Side-chain changes in a minibinder against a bacterial SUKH-3 domain-containing protein

The target is a SUKH-3 domain-containing protein from bacteria.

Target sequence: MSIYLKNLTQRAQYLKILQSIGWYKGRKVDIQAFKQEALEKNAPFSEQIRSFLAEYSNLDTTVFIGFESNHSKPCYHYTFIITKEMSSYLYKTNDYKEIIRFADEETLCIGMMGYYYPAVCAIGRSGKLYFKHDYDDNVQVFDSILESISHELRHHQDLTCVSTTSEI

Starting binder sequence: MKAIDRLRIFLRNLPEARDDPEAQEIVAELYRARNAEEFLAILRRLEARGVKVPKYIYEVAEELFK

The predicted pose of the binder on its target:
């Protein structure tokens, strides 16, 4: 299913992209799987983490973002996976270890997000989001998912649509 | 969805693989891998074809088959 993005503000475009991933205002889902994971990993489960996971957990899709281009098939793949299952495989990765070394707080590994080469993502006790891309020596820090999307797409002002693979 | 299926979807959409029919056939073999050794061998074939495979995929593959 395609959602039209032309003639919207960048903020509105990012919000529609998040909605195409499966988010909606007031979303609140069961977080028991992540709570058990945090206990098993001796990871934090603060109110900020609980609030974030209630809003965003169980999102698991890749969306395709169209933009105006000379290319025959412009492709902007945005992967968005926040699931206990995916996060459970990421704890031993070098990218997550880099997040742990960088963060001044305890973190919970939550999944993978981003364009083409998605970052390993974690959330701190404070609610801050930590992103580590394999190709980048630096850890990026965001206060919200929308901020992370804004950062990833900041150089693209020509977005036309977003579609999902879940239509099949 | 199982983690292996998510990795396969991710890999098939990598920019070097997306429009390459041969790379797509190699990615399809990932769902038939029965252990870490087979999975890693397929990943190495992708890299030999010029597909950049992030390091964490190799690390996750080892965890996936424990």
């Amino acid at each position: 299913m395609s959602i039209y993005l032309k003639n919207l503000t960048q903020r509105a475009q990012y919000l529609k992209i998040l909605q195409s991933i499966g988010w909606y205002k007031g979303r609140k889902v069961d977080i028991q799987a992540f709570k058990q994971e945090a206990l098993e990993k001796n990871a934090p489960f603060s109110e900020q983490i609980r609030s974030f996971l209630a809003e965003y957990s169980n999102l698991d899709t890749t969306v395709f973002i169209g933009f105006e281009s000379n290319h025959s098939k412009p492709c902007y793949h945005y992967t968005f996976i926040i699931t206990k299952e995916m996060s459970s495989y990421l704890y031993k990765t070098n990218d997550y270890k880099e997040i742990i070394r960088f963060a001044d707080e305890e973190t919970l590994c939550i999944g993978m997000m981003g364009y083409y080469y998605p970052a390993v993502c974690a959330i701190g006790r404070s609610g801050k989001l930590y992103f580590k891309h394999d190709y980048d020596d630096n850890v990026q820090v965001f206060d919200s998912i929308l901020e992370s999307i804004s950062h990833e797409l900041r150089h693209h002002q020509d977005l036309t649509c977003v579609s999902t693979t879940s239509e099949i | 969805m199982k983690a292996i299926d998510r990795l396969r979807i991710f890999l098939r959409n990598l920019p070097e693989a997306r429009d390459d029919p041969e790379a797509q056939e190699i990615v399809a073999e990932l769902y038939r891998a029965r252990n870490a050794e087979e999975f890693l061998a397929i990943l190495r074939r992708l890299e030999a074809r010029g597909v950049k495979v992030p390091k964490y995929i190799y690390e996750v593959a080892e965890e996936l088959f424990k």

Every structure and effect described here is a prediction, and none comes from a measurement.

1. V60W reduces predicted binding. In the starting design, which serves as the first parent, binder V60 sits in helix 5 and rests against target Y89. With tryptophan there, the binder cannot be placed reliably on the target, so there are no new contacts to inspect. A likely reading is that the space beside the target's ring suits a compact hydrophobic group and cannot take an indole. V60 stays.

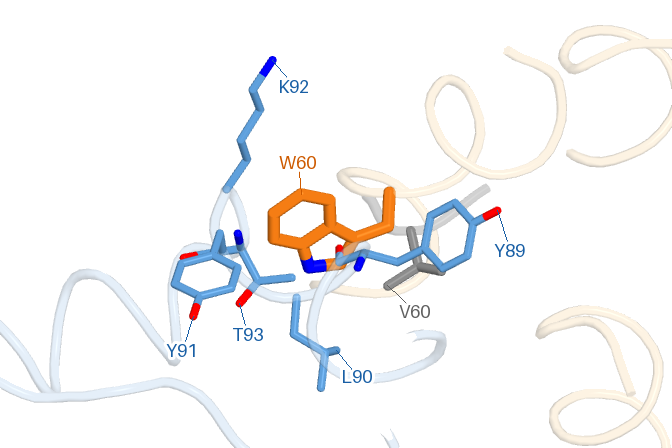
V60W laid onto the parent's pose, with the old side chain in gray, the new one in orange and target Y89, L90, Y91, K92 and T93 in blue. Here and below, any dashes link polar atoms that lie close in one sampled model; only those that persist from model to model count as bonds in the text.

2. With E63D, the modelled interaction gets stronger. The parent's glutamate, in helix 5, lies against target Y89 and K92 and forms a salt bridge with that lysine. Aspartate keeps the bridge and the tyrosine contact while giving up the packing against the lysine. Elsewhere, binder A3 and L7 pick up target M86, binder Y56 loses touch with target D134, and binder K66 no longer sits near the like charge of target K92. The shorter acid may let the binder settle more favorably. This mutant becomes the parent.

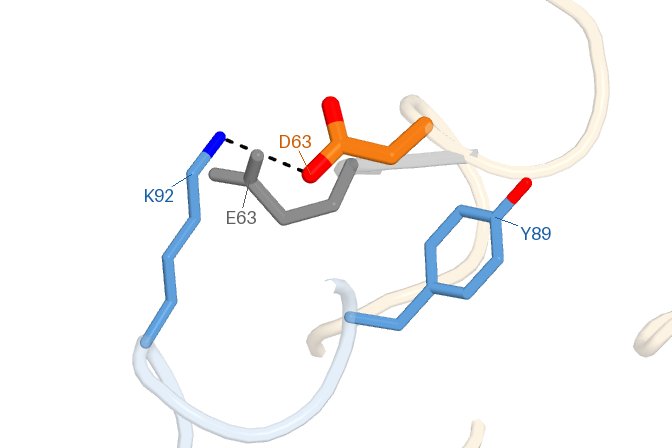
E63D beside target Y89 and K92.

3. K2N+N13P+P54H has a strongly negative predicted effect. In the parent, binder K2 only grazes target E85, and the loop residue P54 leans on target Y117. Binder N13, in helix 1, contacts target F64 and H77 and makes a backbone hydrogen bond to the latter. The mutant has no dependable binding arrangement. Proline lacks an amide hydrogen and could distort the helix, but the three changes come together, so the blame cannot be assigned. All are dropped.

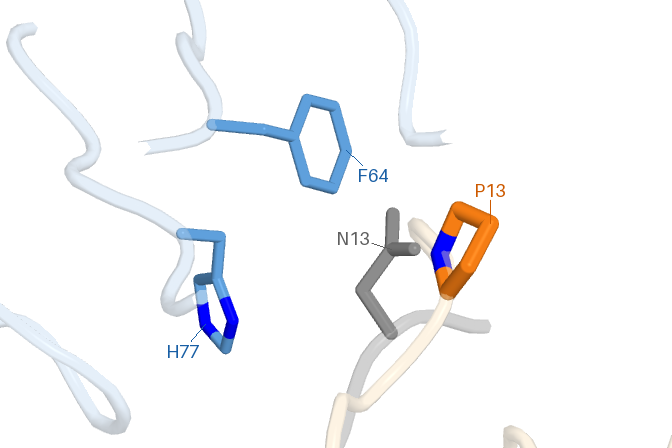
N13P with target F64 and H77.

4. D19R improves predicted binding. This position is in binder helix 2, and neither the aspartate nor the arginine holds a lasting contact with the target. The gains appear nearby, where binder P15 now meets target Y76 and binder E16 hydrogen-bonds to target Y116. The benefit therefore seems indirect, perhaps because reversing the charge alters how this helix sits. R19 is carried forward along with D63.

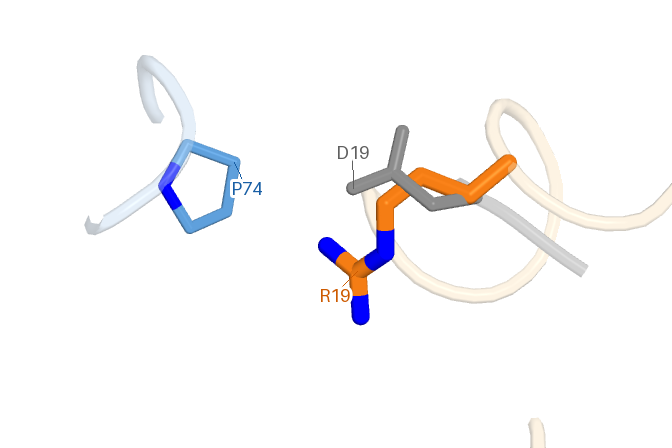
D19R shown with target P74.

5. A3R makes the modelled interaction much weaker. Binder A3, early in helix 1, nestles against target M86 and Y89 while its backbone hydrogen-bonds to target E85. Arginine could in principle pair with that glutamate, yet no convincing complex emerges. With the backbone so close to the target, there is probably too little room for a long, charged side chain. The parent is kept.

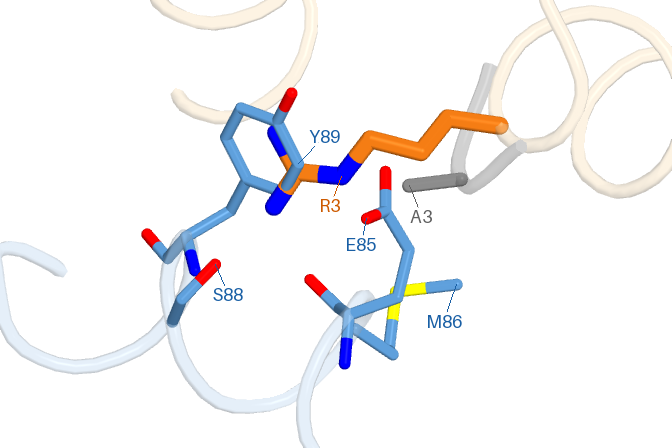
A3R laid onto the parent's pose, with target E85, M86, S88 and Y89.

6. F10Y sharply reduces predicted binding. The binder's phenylalanine, in helix 1, sits against target H77 and P118. Tyrosine keeps both contacts and adds a hydrogen bond to the backbone of target Y116, so the contacts alone do not explain the loss. One possibility is that stripping water from the hydroxyl costs more than the new bond returns, a common risk when a polar group enters a packed site. F10 stays.

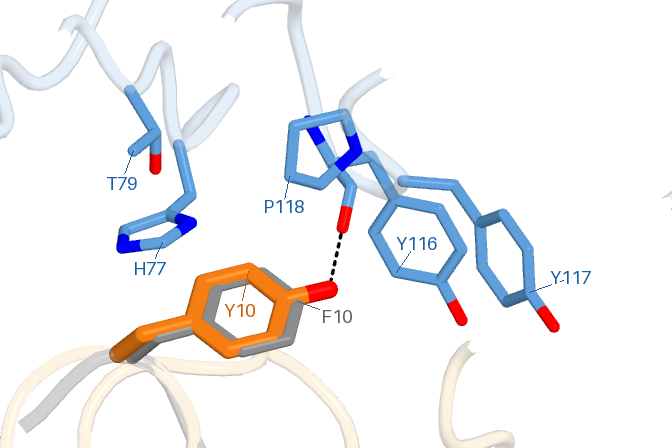
F10Y among target H77, T79, Y116, Y117 and P118.

7. For K2I, the predicted effect is strongly negative. Binder K2 lies in the loop before helix 1 and only brushes target E85, but the isoleucine mutant finds no well-defined position on the target. So slight a contact hardly accounts for the result. Lysine may contribute a general attraction to the nearby acid, or simply suit an exposed site better. The change is discarded, and it shows that position 2 cannot be assumed harmless in mutant 3.

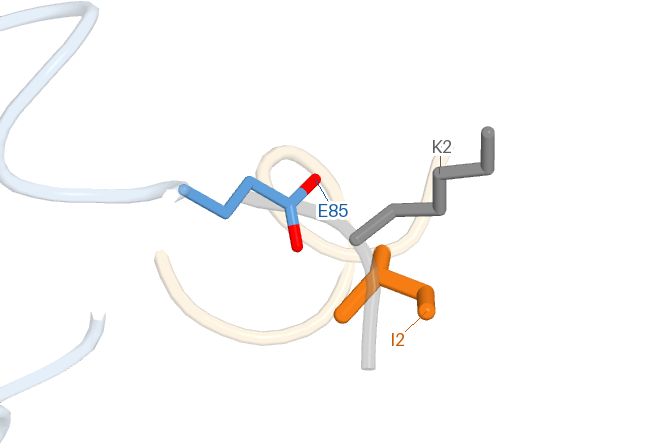
K2I near target E85.

8. The modelled interaction gets far weaker with E59D. Binder E59, in helix 5, lies along target T93 and hydrogen-bonds to the backbone of target N94. Aspartate has the same charge but is one methylene shorter, and the mutant's placement becomes uncertain. Reach probably matters here, since a backbone partner cannot move to meet a shorter acid as a flexible lysine can. That would explain why the same swap helps at binder position 63. E59 is retained.

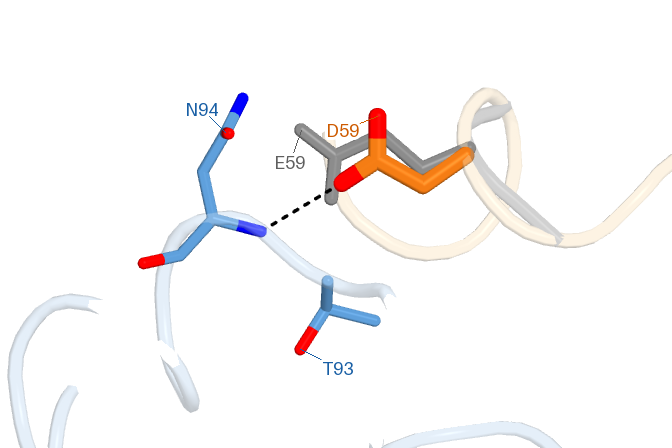
E59D with target T93 and N94.

9. E59D+V60F+L64Y greatly reduces predicted binding. All three positions are in binder helix 5, where the parent's E59 engages target T93 and N94, and its V60 and L64 both touch target Y89. No trustworthy complex is obtained. E59D is already very damaging alone, so this says little about the two aromatic residues, except that together they fail to rescue it. None is kept.

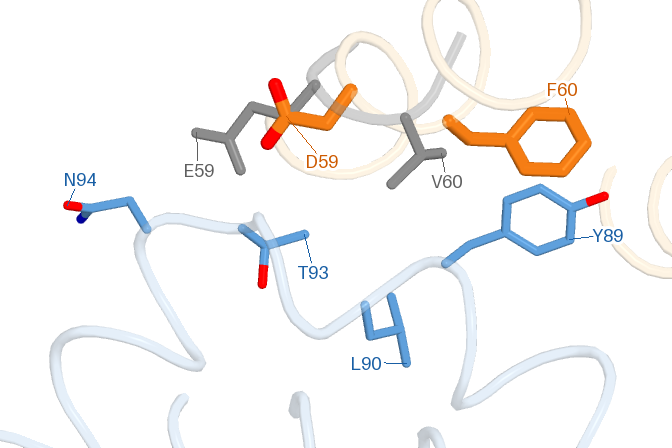
V60F and E59D laid onto the parent's pose, with target Y89, L90, T93 and N94.

10. Y56I weakens the modelled interaction. Binder Y56, in helix 5, fits against target T93, M112 and V120 and hydrogen-bonds to the backbone of target P118. Isoleucine preserves that packing, adds target L90, and makes a hydrogen bond from its own backbone to target D134, but the bond to P118 is gone. The site appears to prefer a ring tipped with a hydroxyl, which provides both hydrophobic surface and a polar anchor. The parent keeps Y56.

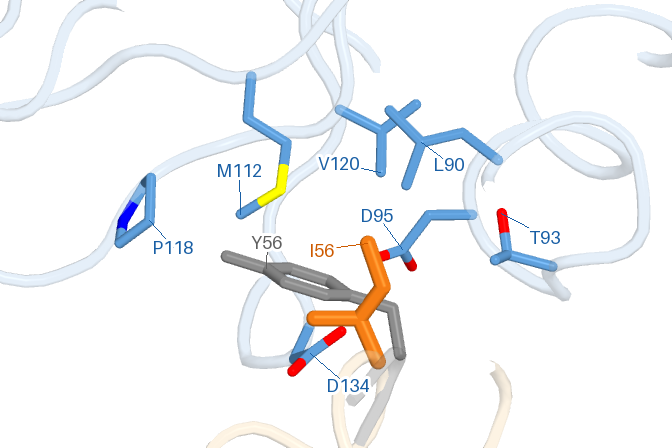
Y56I among target L90, T93, D95, M112, P118, V120 and D134.

11. With M1E+F10M+K55L, predicted binding is much reduced. In the parent, binder M1 skims target D60 and E85, and F10 rests on target H77 and P118. Binder K55, in helix 5, meets target D134 through packing and a backbone hydrogen bond. The mutant cannot be docked with any certainty. It puts an acid near target acids, trades a flat ring for a flexible chain and removes a positive charge beside an aspartate. Any of these could hurt, and all are left behind.

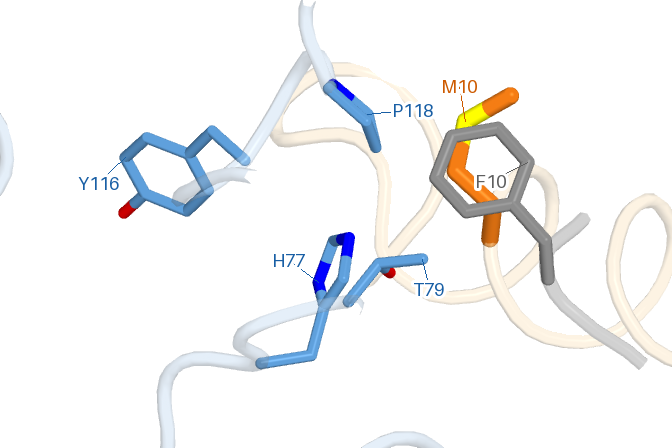
F10M with target H77, T79, Y116 and P118.

12. K55H has a large negative predicted effect. The binder's histidine keeps the backbone hydrogen bond to target D134 but no longer lies against that residue as lysine does. This is a small difference in contacts for so large a loss. A rigid ring may fit this part of helix 5 poorly, though the contacts do not establish that. K55 stays.

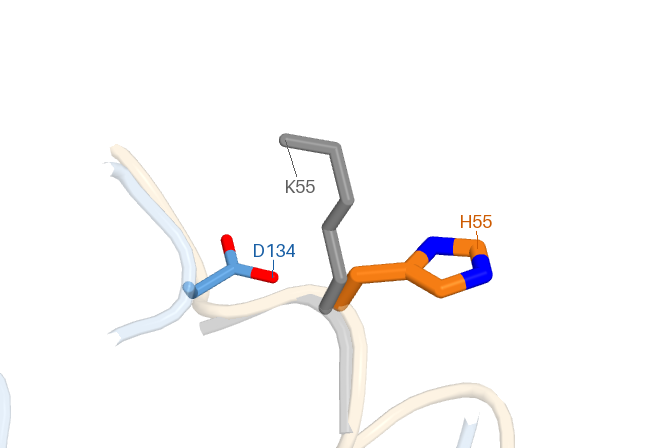
K55H beside target D134.

13. A3V+I9E+K52R greatly improves predicted binding. The binder's loop residue K52 hardly reaches target Y117, whereas R52 lies against target Y117 and Y135, makes a backbone hydrogen bond to Y117 and forms a salt bridge with target D134. Arginine's flat, charged end is well suited to a patch that combines rings with an acid. In helix 1, binder V3 loses alanine's backbone hydrogen bond to target E85 but packs against that residue as well as M86 and Y89. Binder position 9 has no persistent contact before or after. Elsewhere, binder L14 gains target Y116 and binder L7 loses target M86. R52 shows the most visible gains, but no change is tested alone, so the credit belongs to the set. All three enter the parent.

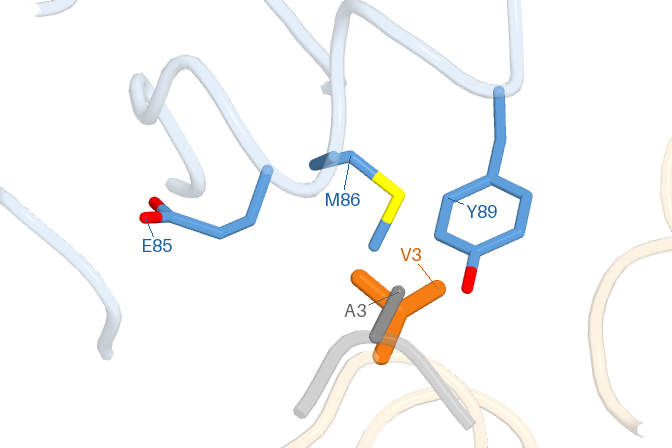
A3V with target E85, M86 and Y89.

14. E59K leaves the modelled interaction far weaker. The parent's glutamate still contacts target T93 and the backbone of N94, and with lysine no credible bound arrangement is found. Lysine is long enough, but its charged amine cannot accept a hydrogen bond and may be repelled by target K92. Taken with E59D, this suggests that the site needs both the length and the carboxylate of glutamate. The change is rejected.

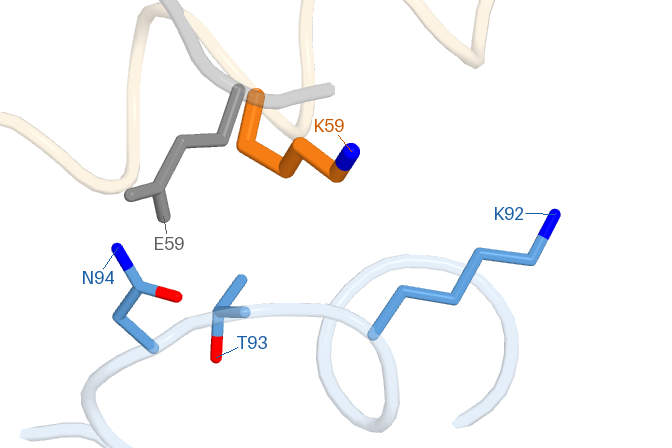
E59K with target K92, T93 and N94.

15. K55N leaves predicted binding essentially unchanged. In the current parent, binder K55 has a salt bridge to target D134 in addition to its packing and backbone hydrogen bond. Asparagine retains only the backbone bond, just as histidine does in mutant 12, so lost side-chain contact cannot by itself explain that earlier result. Asparagine may fit more easily, or binder R52, which now also pairs with target D134, may make the lysine dispensable. The two mutants have different parents, so the question stays open. K55 is kept.

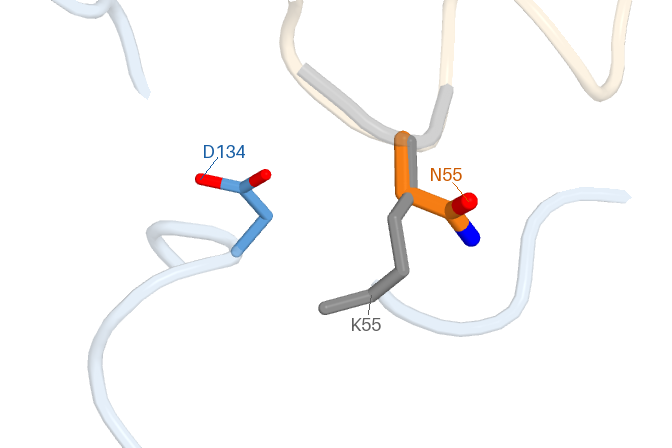
K55N beside target D134.

16. The predicted effect of V3K+R6I+R52H is strongly negative. In the parent, binder R6 in helix 1 lies against target D60 and I81, forming a salt bridge with the aspartate and a hydrogen bond to its backbone. Binder V3 occupies the patch at target E85, M86 and Y89, while binder R52 engages target Y117, D134 and Y135. The mutant has no reliable placement. Isoleucine cannot replace arginine's polar bonds, histidine is shorter and mostly neutral, and lysine may crowd position 3 as arginine seems to. Their shares cannot be separated, and the parent stands.

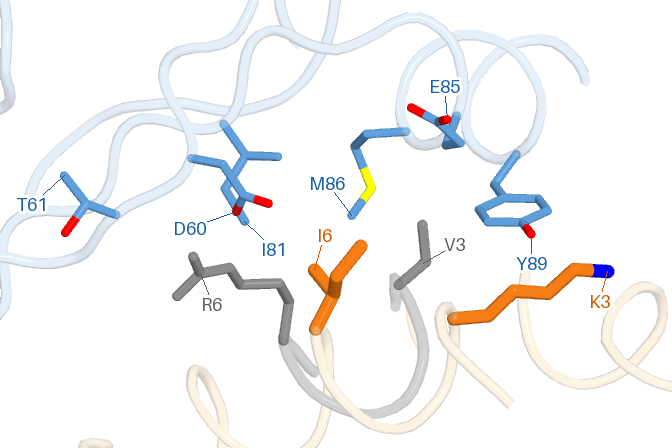
R6I and V3K with target D60, T61, I81, E85, M86 and Y89.

The best design overall is mutant 13, which carries A3V+I9E+D19R+K52R+E63D relative to the start. Its predicted binding is greatly improved over the starting design, and its interface is modelled with confidence.

Final binder sequence: MKVIDRLREFLRNLPEARRDPEAQEIVAELYRARNAEEFLAILRRLEARGVRVPKYIYEVAEDLFK

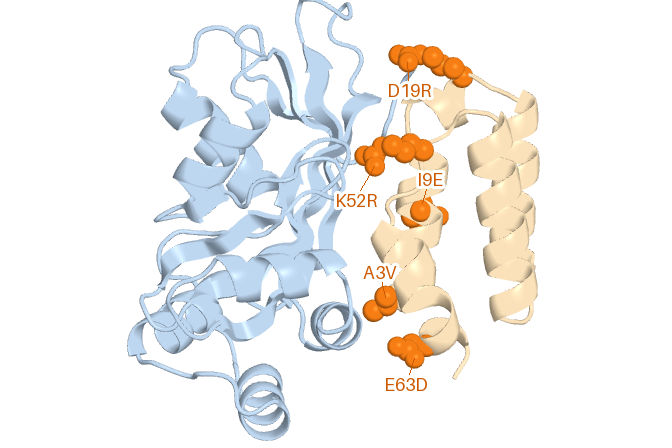
The whole final complex, with the target in pale blue, the binder in pale orange and the side chains that differ from the start as orange spheres.

Along binder helix 5, the predictions favor a tyrosine at 56 that packs against target T93, M112 and V120 and bonds to the backbone of P118. They favor a full-length glutamate at 59 for the backbone of target N94, but the shorter aspartate at 63 for target K92. Aliphatic residues at 60 and 64 complete the packing around target Y89.

In helix 1, the favored pattern is a small nonpolar residue at 3, an arginine at 6 facing target D60, and a phenylalanine at 10 against target H77, Y117 and P118. Binder L14, P15 and E16 cover target Y116 and Y117, and arginine at 19 appears to help indirectly. Arginine at 52 ties together target Y117, D134 and Y135, and with it in place either lysine or asparagine serves at 55. The case for binder R6 and R52 rests on contacts and combined changes only.

The predictions argue against a long charged side chain at binder position 3, a bulky ring at 60, a shortened or charge-reversed residue at 59, and isoleucine at 2 or 56. They also disfavor histidine at 55 and tyrosine at 10, even though that tyrosine offers an extra hydrogen bond.